Mutating a minibinder against a RimI-like acetylase

The target is the ribosomal protein S18 acetylase RimI-like enzyme from Eubacteriales.

Target sequence: MEYRRATIHDVGQLAGIRVEMRNERENPQNSGTAEFYANTYRYFEQHLANDSFVAWVAVQDEEIIATSGIVFYSIPPVYSNITGSVAYIMNMYTKPTHRNKGIASALLSRLLEETRARNCTKITLNASEMGKPLYEKYGFQEAKNNMEYSLSF

Starting binder: SRKEEFLSLSEEEIQAKLNELTGESEDYAAFGLTLENIIEIVKEMSDEEVEEMLDAFESKDYDSEIFEEKGDDYIIIAYFVSEVLNN

This is the structural model for those sequences.
């Protein structure tokens, strides 16, 4: 098992794995998969190249079997985040055959090292209830004041 | 034992709790468990290991030997088993 940063050469696999993850959860009929793949491919191609998205992957037998990612972006500064830099952790997926082997925790640790290396002090994610105890071990605290508005056209 | 109590539950009951606790977060696939994986993991653990895991989780001892040995992903397994048995 090897843990490494993804490169531009991994874009096809990363896009394919993200389609697999999102279809498993929310698209059992596989509708619109070609468009979703193309958009996801384009996102990874652009943002891996400019470092606004960093991915760490687990590789076994030359195959990516688990993924993780950070979106880095900027917002207006506040005194608790004077640079305005924000890291958003996402794209966490382990193939079903490799789950429960500590891979996701190892990837999370790599992502946290990336944020420290960039001196980014604000790190966020969207946690399931099941994930909260693990994230608390790593220093995350629940933030309760977020709201969403979803539009459908 | 809590292992036997958990394994005596129907798959429908366990699946319903799993759906409730994973919600719509993206982390379910990375840390989240399928029904089959959770049942298999609990079956492969001894009664003593399950009790040790649940005791460590309940006391918030996330650095306990059982989690060091099995991996931090087992903290999530402990949370889930505890929620199923207590709710």
């Amino acid at each position: 098992m090897e843990y490494r940063r993804a490169t531009i050469h991994d874009v096809g696999q990363l896009a394919g794995i993200r389609v697999e993850m999102r279809n498993e959860r929310e698209n059992p009929q596989n509708s619109g998969t070609a468009e979703f793949y193309a958009n996801t491919y384009r996102y990874f191609e652009q943002h891996l190249a400019n470092d606004s998205f960093v991915a760490w992957v687990a590789v076994q037998d030359e195959e990516i079997i688990a993924t993780s990612g950070i979106v880095f972006y900027s917002i207006p500064p506040v005194y608790s985040n004077i640079t305005g830099s924000v890291a958003y952790i996402m794209n966490m997926y382990t193939k079903p055959t490799h789950r429960n082997k500590g891979i996701a925790s190892a990837l999370l640790s790599r992502l946290l090292e990336e944020t420290r290396a960039r001196n980014c002090t604000k790190i966020t994610l969207n946690a399931s209830e099941m994930g909260k105890p693990l994230y608390e071990k790593y220093g995350f605290q629940e933030a309760k004041n977020n709201m969403e508005y979803s539009l459908s056209f | 034992s809590r292992k036997e109590e958990f394994l005596s539950l129907s798959e429908e009951e366990i699946q319903a709790k799993l759906n409730e606790l994973t919600g719509e977060s993206e982390d379910y696939a990375a840390f989240g468990l399928t029904l089959e994986n959770i049942i298999e993991i609990v079956k492969e653990m001894s009664d003593e290991e399950v009790e040790e895991m649940l005791d460590a989780f309940e006391s918030k001892d996330y650095d306990s030997e059982i989690f060091e040995e099995k991996g931090d992903d087992y903290i999530i397994i402990a949370y889930f088993v505890s929620e199923v048995l207590n709710n």

Every structure and every change in binding below comes from prediction, not measurement.

1. Q: Binder Glu26 forms salt bridges with target Arg18 and Arg22, and binder Tyr62 rests against target Pro133 and Lys137. What is the expected outcome of Glu26→Ser with Tyr62→Ala? A: Binding is likely comparable to the start, which remains the baseline. Ser26 loses both bridges, while Ala62 keeps a backbone hydrogen bond to Lys137. Neither original side chain appears essential.

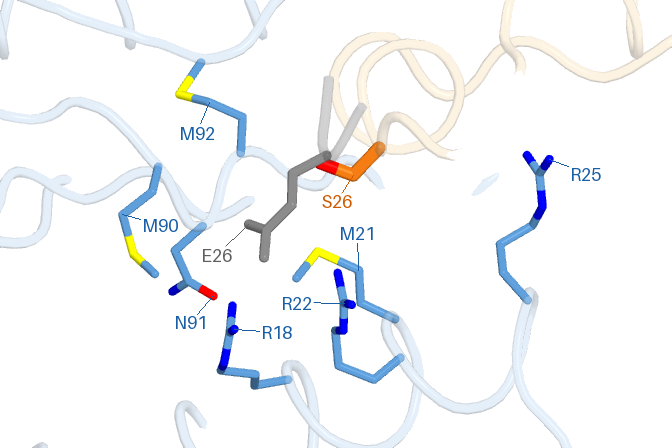
Glu26→Ser, with the old side chain gray, the new one orange, and target residues including Arg18, Met21 and Arg22 blue. Each close-up shows one of several predicted models, with close polar atoms joined by dashes; the text follows the consensus of the predictions, so the two can differ.

2. Q: Binder Thr34 only grazes target Arg99. Does Thr34→Asp, together with Glu26→Arg at the salt-bridging position, impair binding? A: No, predicted binding is left intact, and the baseline stays. Arg26 shifts to target Arg25, Asp34 finds no steady partner, and hydrogen bonds are lost elsewhere. The contacts do not explain this tolerance.

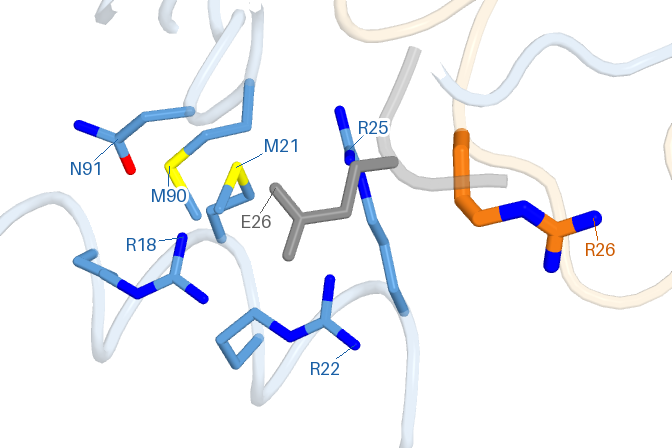
Glu26→Arg near target Arg18, Arg22 and Arg25.

3. Q: Binder Ala29 touches target Met21 and Tyr93, and its backbone bonds to Arg99. True or false: the Ala29→Leu variant would outperform the baseline? A: True, it is predicted to bind better and becomes the baseline. Leu29 keeps that bond and lies against target Glu24, Tyr93 and Arg99, while binder Phe31 and Asp73 gain hydrogen bonds to target Asn100. The larger aliphatic side chain probably fills space that alanine leaves open.

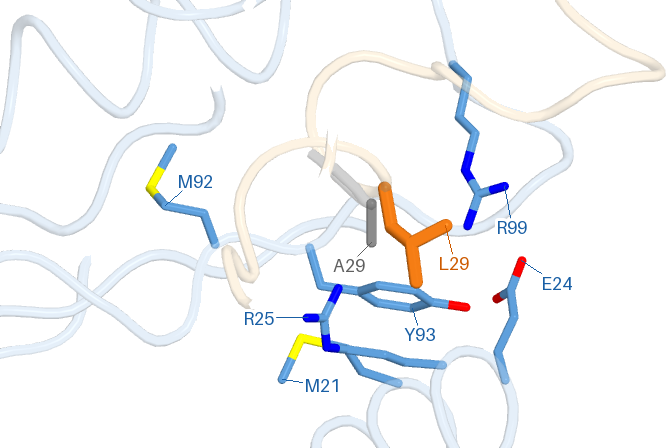
Ala29→Leu among target Met21, Glu24, Tyr93 and Arg99.

4. Q: Binder Leu29 leans on target Glu24, Tyr93 and Arg99, and its neighbour Ala30 on Met92 and Tyr93. What would you expect from Leu29→Phe with Ala30→Pro? A: Expect weaker binding. Phe29 turns toward target Met21 and Arg25, Pro30 retains only Met92, and the bonds to target Asn100 disappear. The bulky ring, proline's constrained backbone or both may unseat this helix.

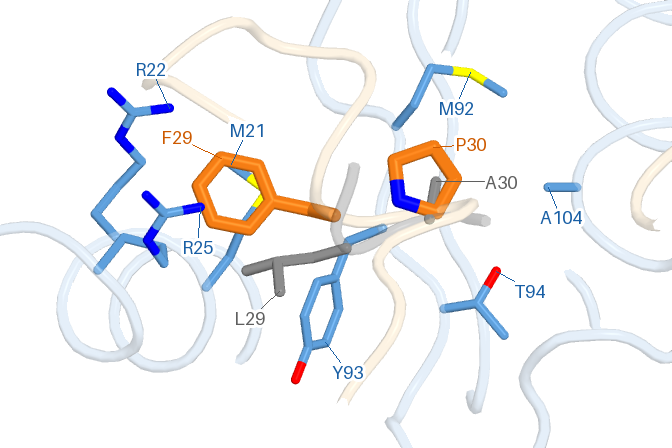
Leu29→Phe and Ala30→Pro near target Met21, Arg25, Met92 and Tyr93.

5. Q: Leu33, in a binder loop, touches target Met130. Is this a worse binder after Leu33→Phe? A: Yes, it is predicted to bind worse. Phe33 still meets Met130, but contacts elsewhere with target Arg99, Asn100 and Pro133 are lost. In this baseline, accommodating the ring may shift other parts of the binder.

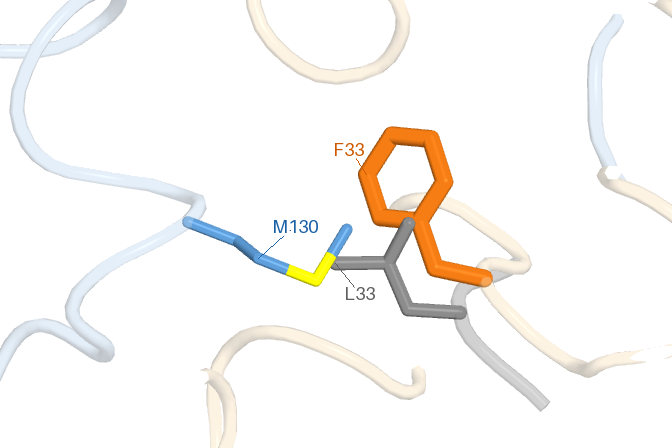
Leu33→Phe beside target Met130.

6. Q: Return to binder Leu29, against target Glu24, Tyr93 and Arg99. What is the expected outcome of Leu29→Glu? A: Binding is likely impaired. Glu29 gains a salt bridge with target Arg25 but leaves Arg99, and the binder's bonds to target Asn100 vanish again. The new charge pair apparently cannot replace leucine's fit.

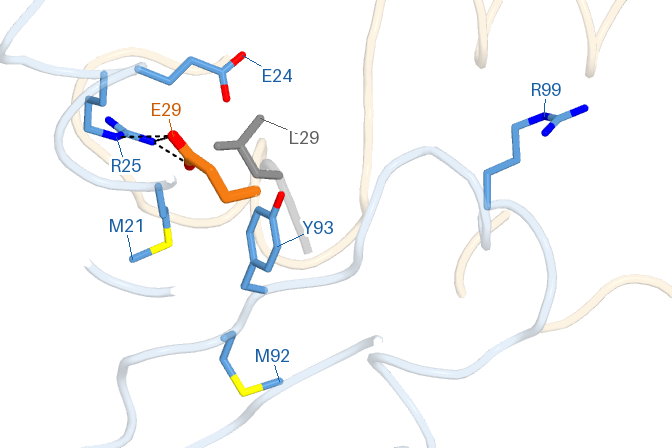
Leu29→Glu among target Met21, Arg25, Tyr93 and Arg99.

7. Q: The binder's own Glu24, in a loop, holds target Arg25 by a salt bridge and a backbone hydrogen bond. Does Glu24→Gln impair binding? A: Yes, predicted binding is impaired. Only the backbone bond survives. Since glutamine is nearly the same size, the missing charge is the likely cause.

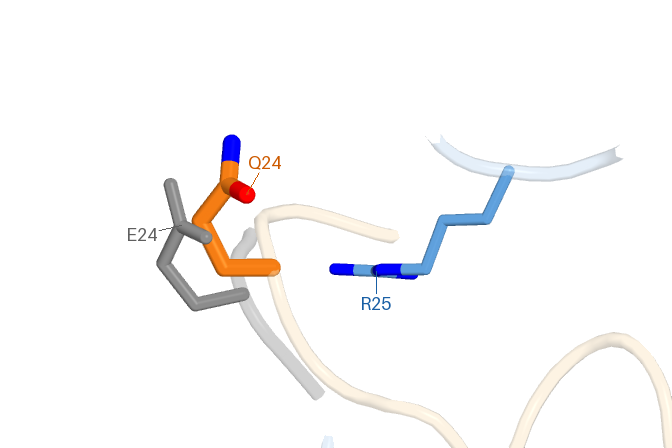
Binder Glu24→Gln beside target Arg25.

8. Q: Binder Glu24 pairs with target Arg25, and binder Asp27 hydrogen-bonds to target Ser128 and Tyr135. True or false: Glu24→Asp with Asp27→Ile would outperform the baseline? A: False, predicted binding is far worse. The shorter Asp24 loses the salt bridge, and Ile27 touches target Met92, Leu125 and Tyr135 without hydrogen bonding. Both polar losses plausibly matter, though their shares cannot be separated.

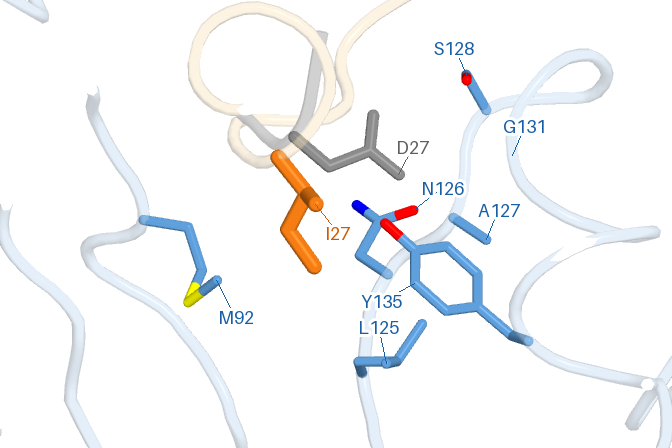
Asp27→Ile among target Met92, Leu125, Ser128 and Tyr135.

9. Q: Binder Phe57 and Tyr79 both cover target Pro133, and Tyr79 also reaches Glu129 and Met130. What would you expect from Phe57→Met with Tyr79→His? A: Expect roughly unchanged binding, so neither is kept. Both replacements still touch Pro133, and His79 bonds to the Glu129 backbone. New hydrogen bonds may offset those lost at target Asn100.

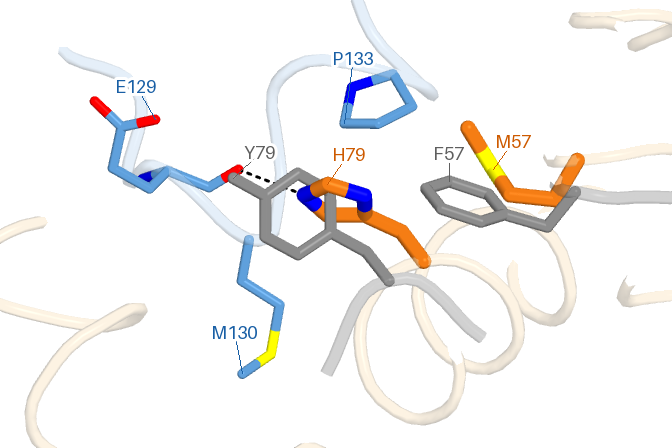
Phe57→Met and Tyr79→His near target Glu129, Met130 and Pro133.

10. Q: Binder Ser25 hydrogen-bonds to the target backbone at Asn126 and Ser128. Is this a worse binder after Ser25→Asn? A: Yes, modelled binding is weaker. Asn25 bonds to the Asn126 side chain but gives up those backbone bonds and one to target Arg25. Serine's short hydroxyl probably suits this close approach between loops.

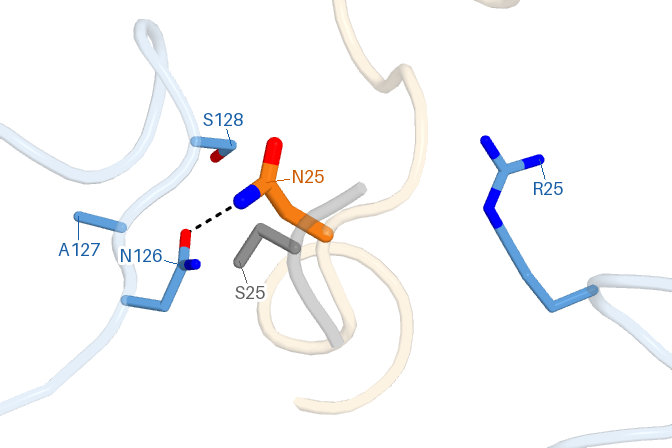
Ser25→Asn near target Arg25, Asn126, Ala127 and Ser128.

11. Q: Asp63, in a binder loop, forms a salt bridge with target Lys137. What is the expected outcome of Asp63→Asn? A: Binding is likely comparable, and the baseline stays. Asn63 hardly meets the lysine. The bridge may be dispensable because binder Asp72 also pairs with Lys137.

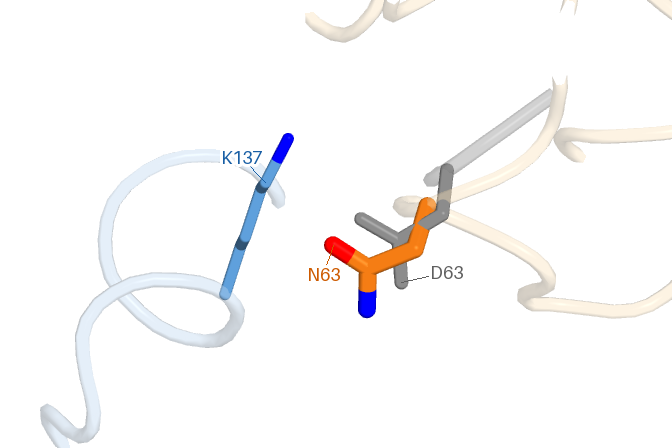
Asp63→Asn beside target Lys137.

12. Q: Ile76, on a binder helix, sits against target Met130, Gly131 and Leu134. Does Ile76→Ser impair binding? A: No, it improves predicted binding and joins the baseline. Ser76 still touches Met130 and hydrogen-bonds to its backbone, while binder Asn37 gains a bond to target Asn100. These polar gains seem to outweigh the lost hydrophobic contact.

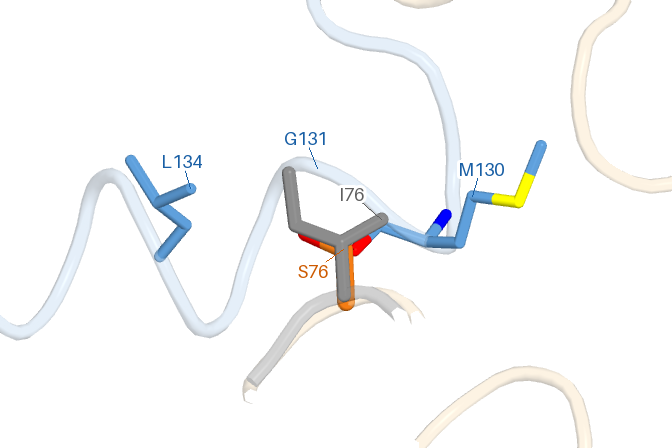
Ile76→Ser near target Met130, Gly131 and Leu134.

13. Q: Binder Tyr62 lies along target Pro133 and Lys137, and binder Asp63 pairs with that lysine. True or false: Tyr62→Gln with Asp63→Glu would outperform the baseline? A: False, a tie is predicted, and neither is kept. Gln62 retains only the backbone bond to Lys137, and Glu63 loses the bridge. Again, these side chains appear to contribute little.

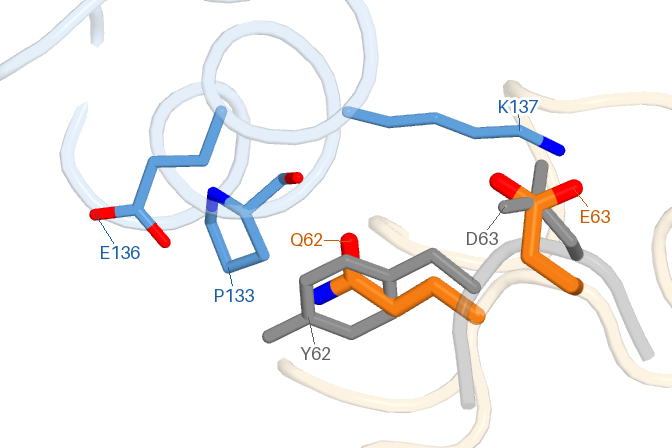
Tyr62→Gln and Asp63→Glu near target Pro133, Glu136 and Lys137.

14. Q: Binder Leu18 touches target Met130, and binder Ala30 nestles against target Met92 and Tyr93. What would you expect from Leu18→Arg with Ala30→Lys? A: Expect much weaker binding. Neither new residue holds a steady contact, and hydrogen bonds to target Arg99, Asn100 and Tyr135 are lost. Long, charged side chains probably fit poorly at one or both nonpolar sites.

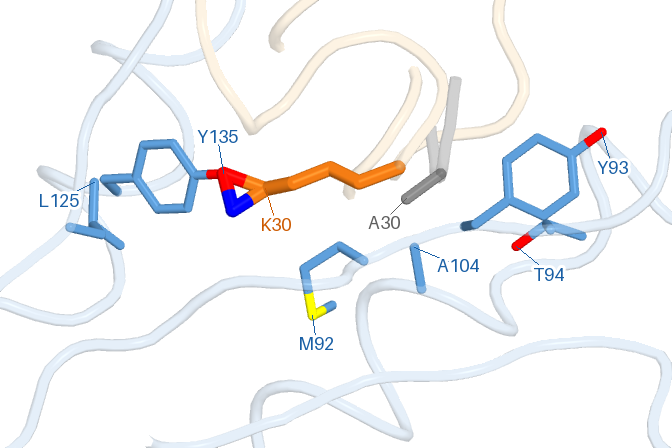
Ala30→Lys near target Met92, Tyr93 and Thr94.

15. Q: Binder Leu33 meets target Met130, and binder Tyr62 meets target Pro133 and Lys137. Is this a worse binder after Leu33→Phe with Tyr62→Arg? A: No, it is predicted to bind better, and both enter the baseline. Phe33 stays on Met130 and Arg62 on Lys137, while binder Leu21 and Ser25 gain hydrogen bonds along target Asn126 to Met130. Leu33→Phe alone is unfavorable in variant 5, so the gain may reflect Arg62, the presence of Ser76, or the combination.

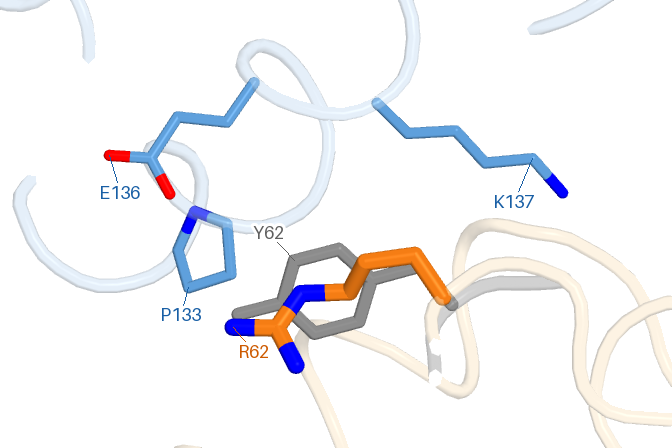
Tyr62→Arg near target Pro133, Glu136 and Lys137.

16. Q: Binder Leu29 contacts target Glu24, Tyr93 and Arg99, and binder Phe31 fits against target Ala104, Leu134 and Tyr135. What is the expected outcome of Leu29→Lys with Phe31→Ser? A: Binding is likely to be severely impaired. Lys29 forms a salt bridge with target Glu24, but Ser31 only skims the surface. Lost hydrophobic packing is a plausible cause, though neither mutation is isolated.

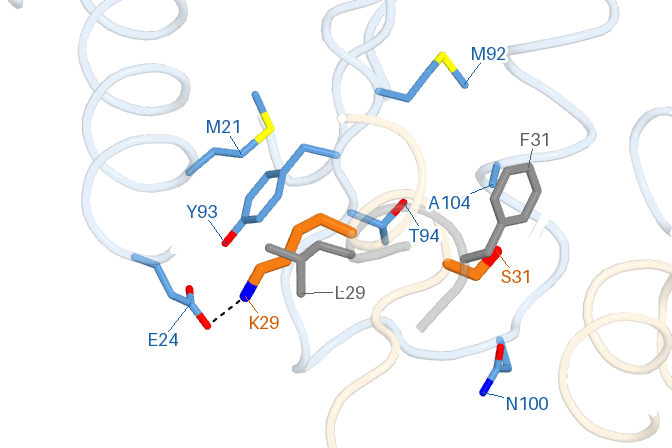
Leu29→Lys and Phe31→Ser near target Glu24, Tyr93, Asn100 and Ala104.

The best design is variant 15, carrying Ala29→Leu, Leu33→Phe, Tyr62→Arg and Ile76→Ser. It is predicted to bind far better than the start, with a confidently modelled interface.

Final binder: SRKEEFLSLSEEEIQAKLNELTGESEDYLAFGFTLENIIEIVKEMSDEEVEEMLDAFESKDRDSEIFEEKGDDYISIAYFVSEVLNN

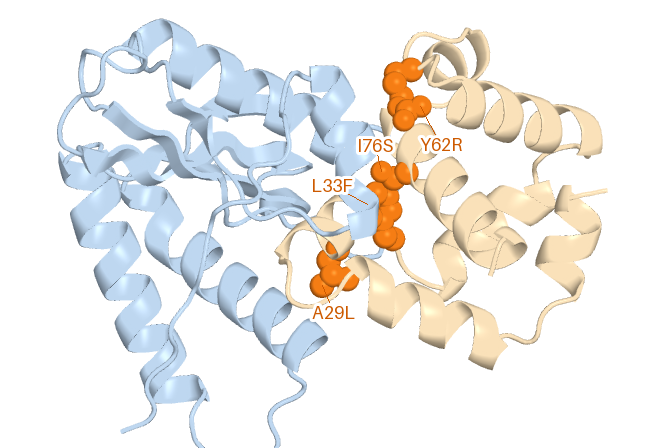
The final complex, with the target pale blue, the binder pale orange and the mutated side chains as orange spheres.

What, then, does this target want? The predictions put much of the weight on binder positions 24 to 31. They favor glutamate at 24, near target Arg25, although its salt bridge is absent from the final model. They also favor a small hydroxyl at 25 and aliphatic leucine at 29. Paired mutations suggest, less firmly, keeping a hydrogen-bonding aspartate at 27, a small alanine at 30 and an aromatic ring at 31.

Around target Met130, the predictions favor a small hydrogen-bonding side chain at binder position 76 and probably nonpolar ones at 18 and 33, with Phe33 supported only alongside Arg62 and Ser76. Binder positions 26, 57, 62, 63 and 79 tolerate the replacements tried. The predictions disfavor charge at 29, variants with proline or lysine at 30, and giving up close packing for a new salt bridge.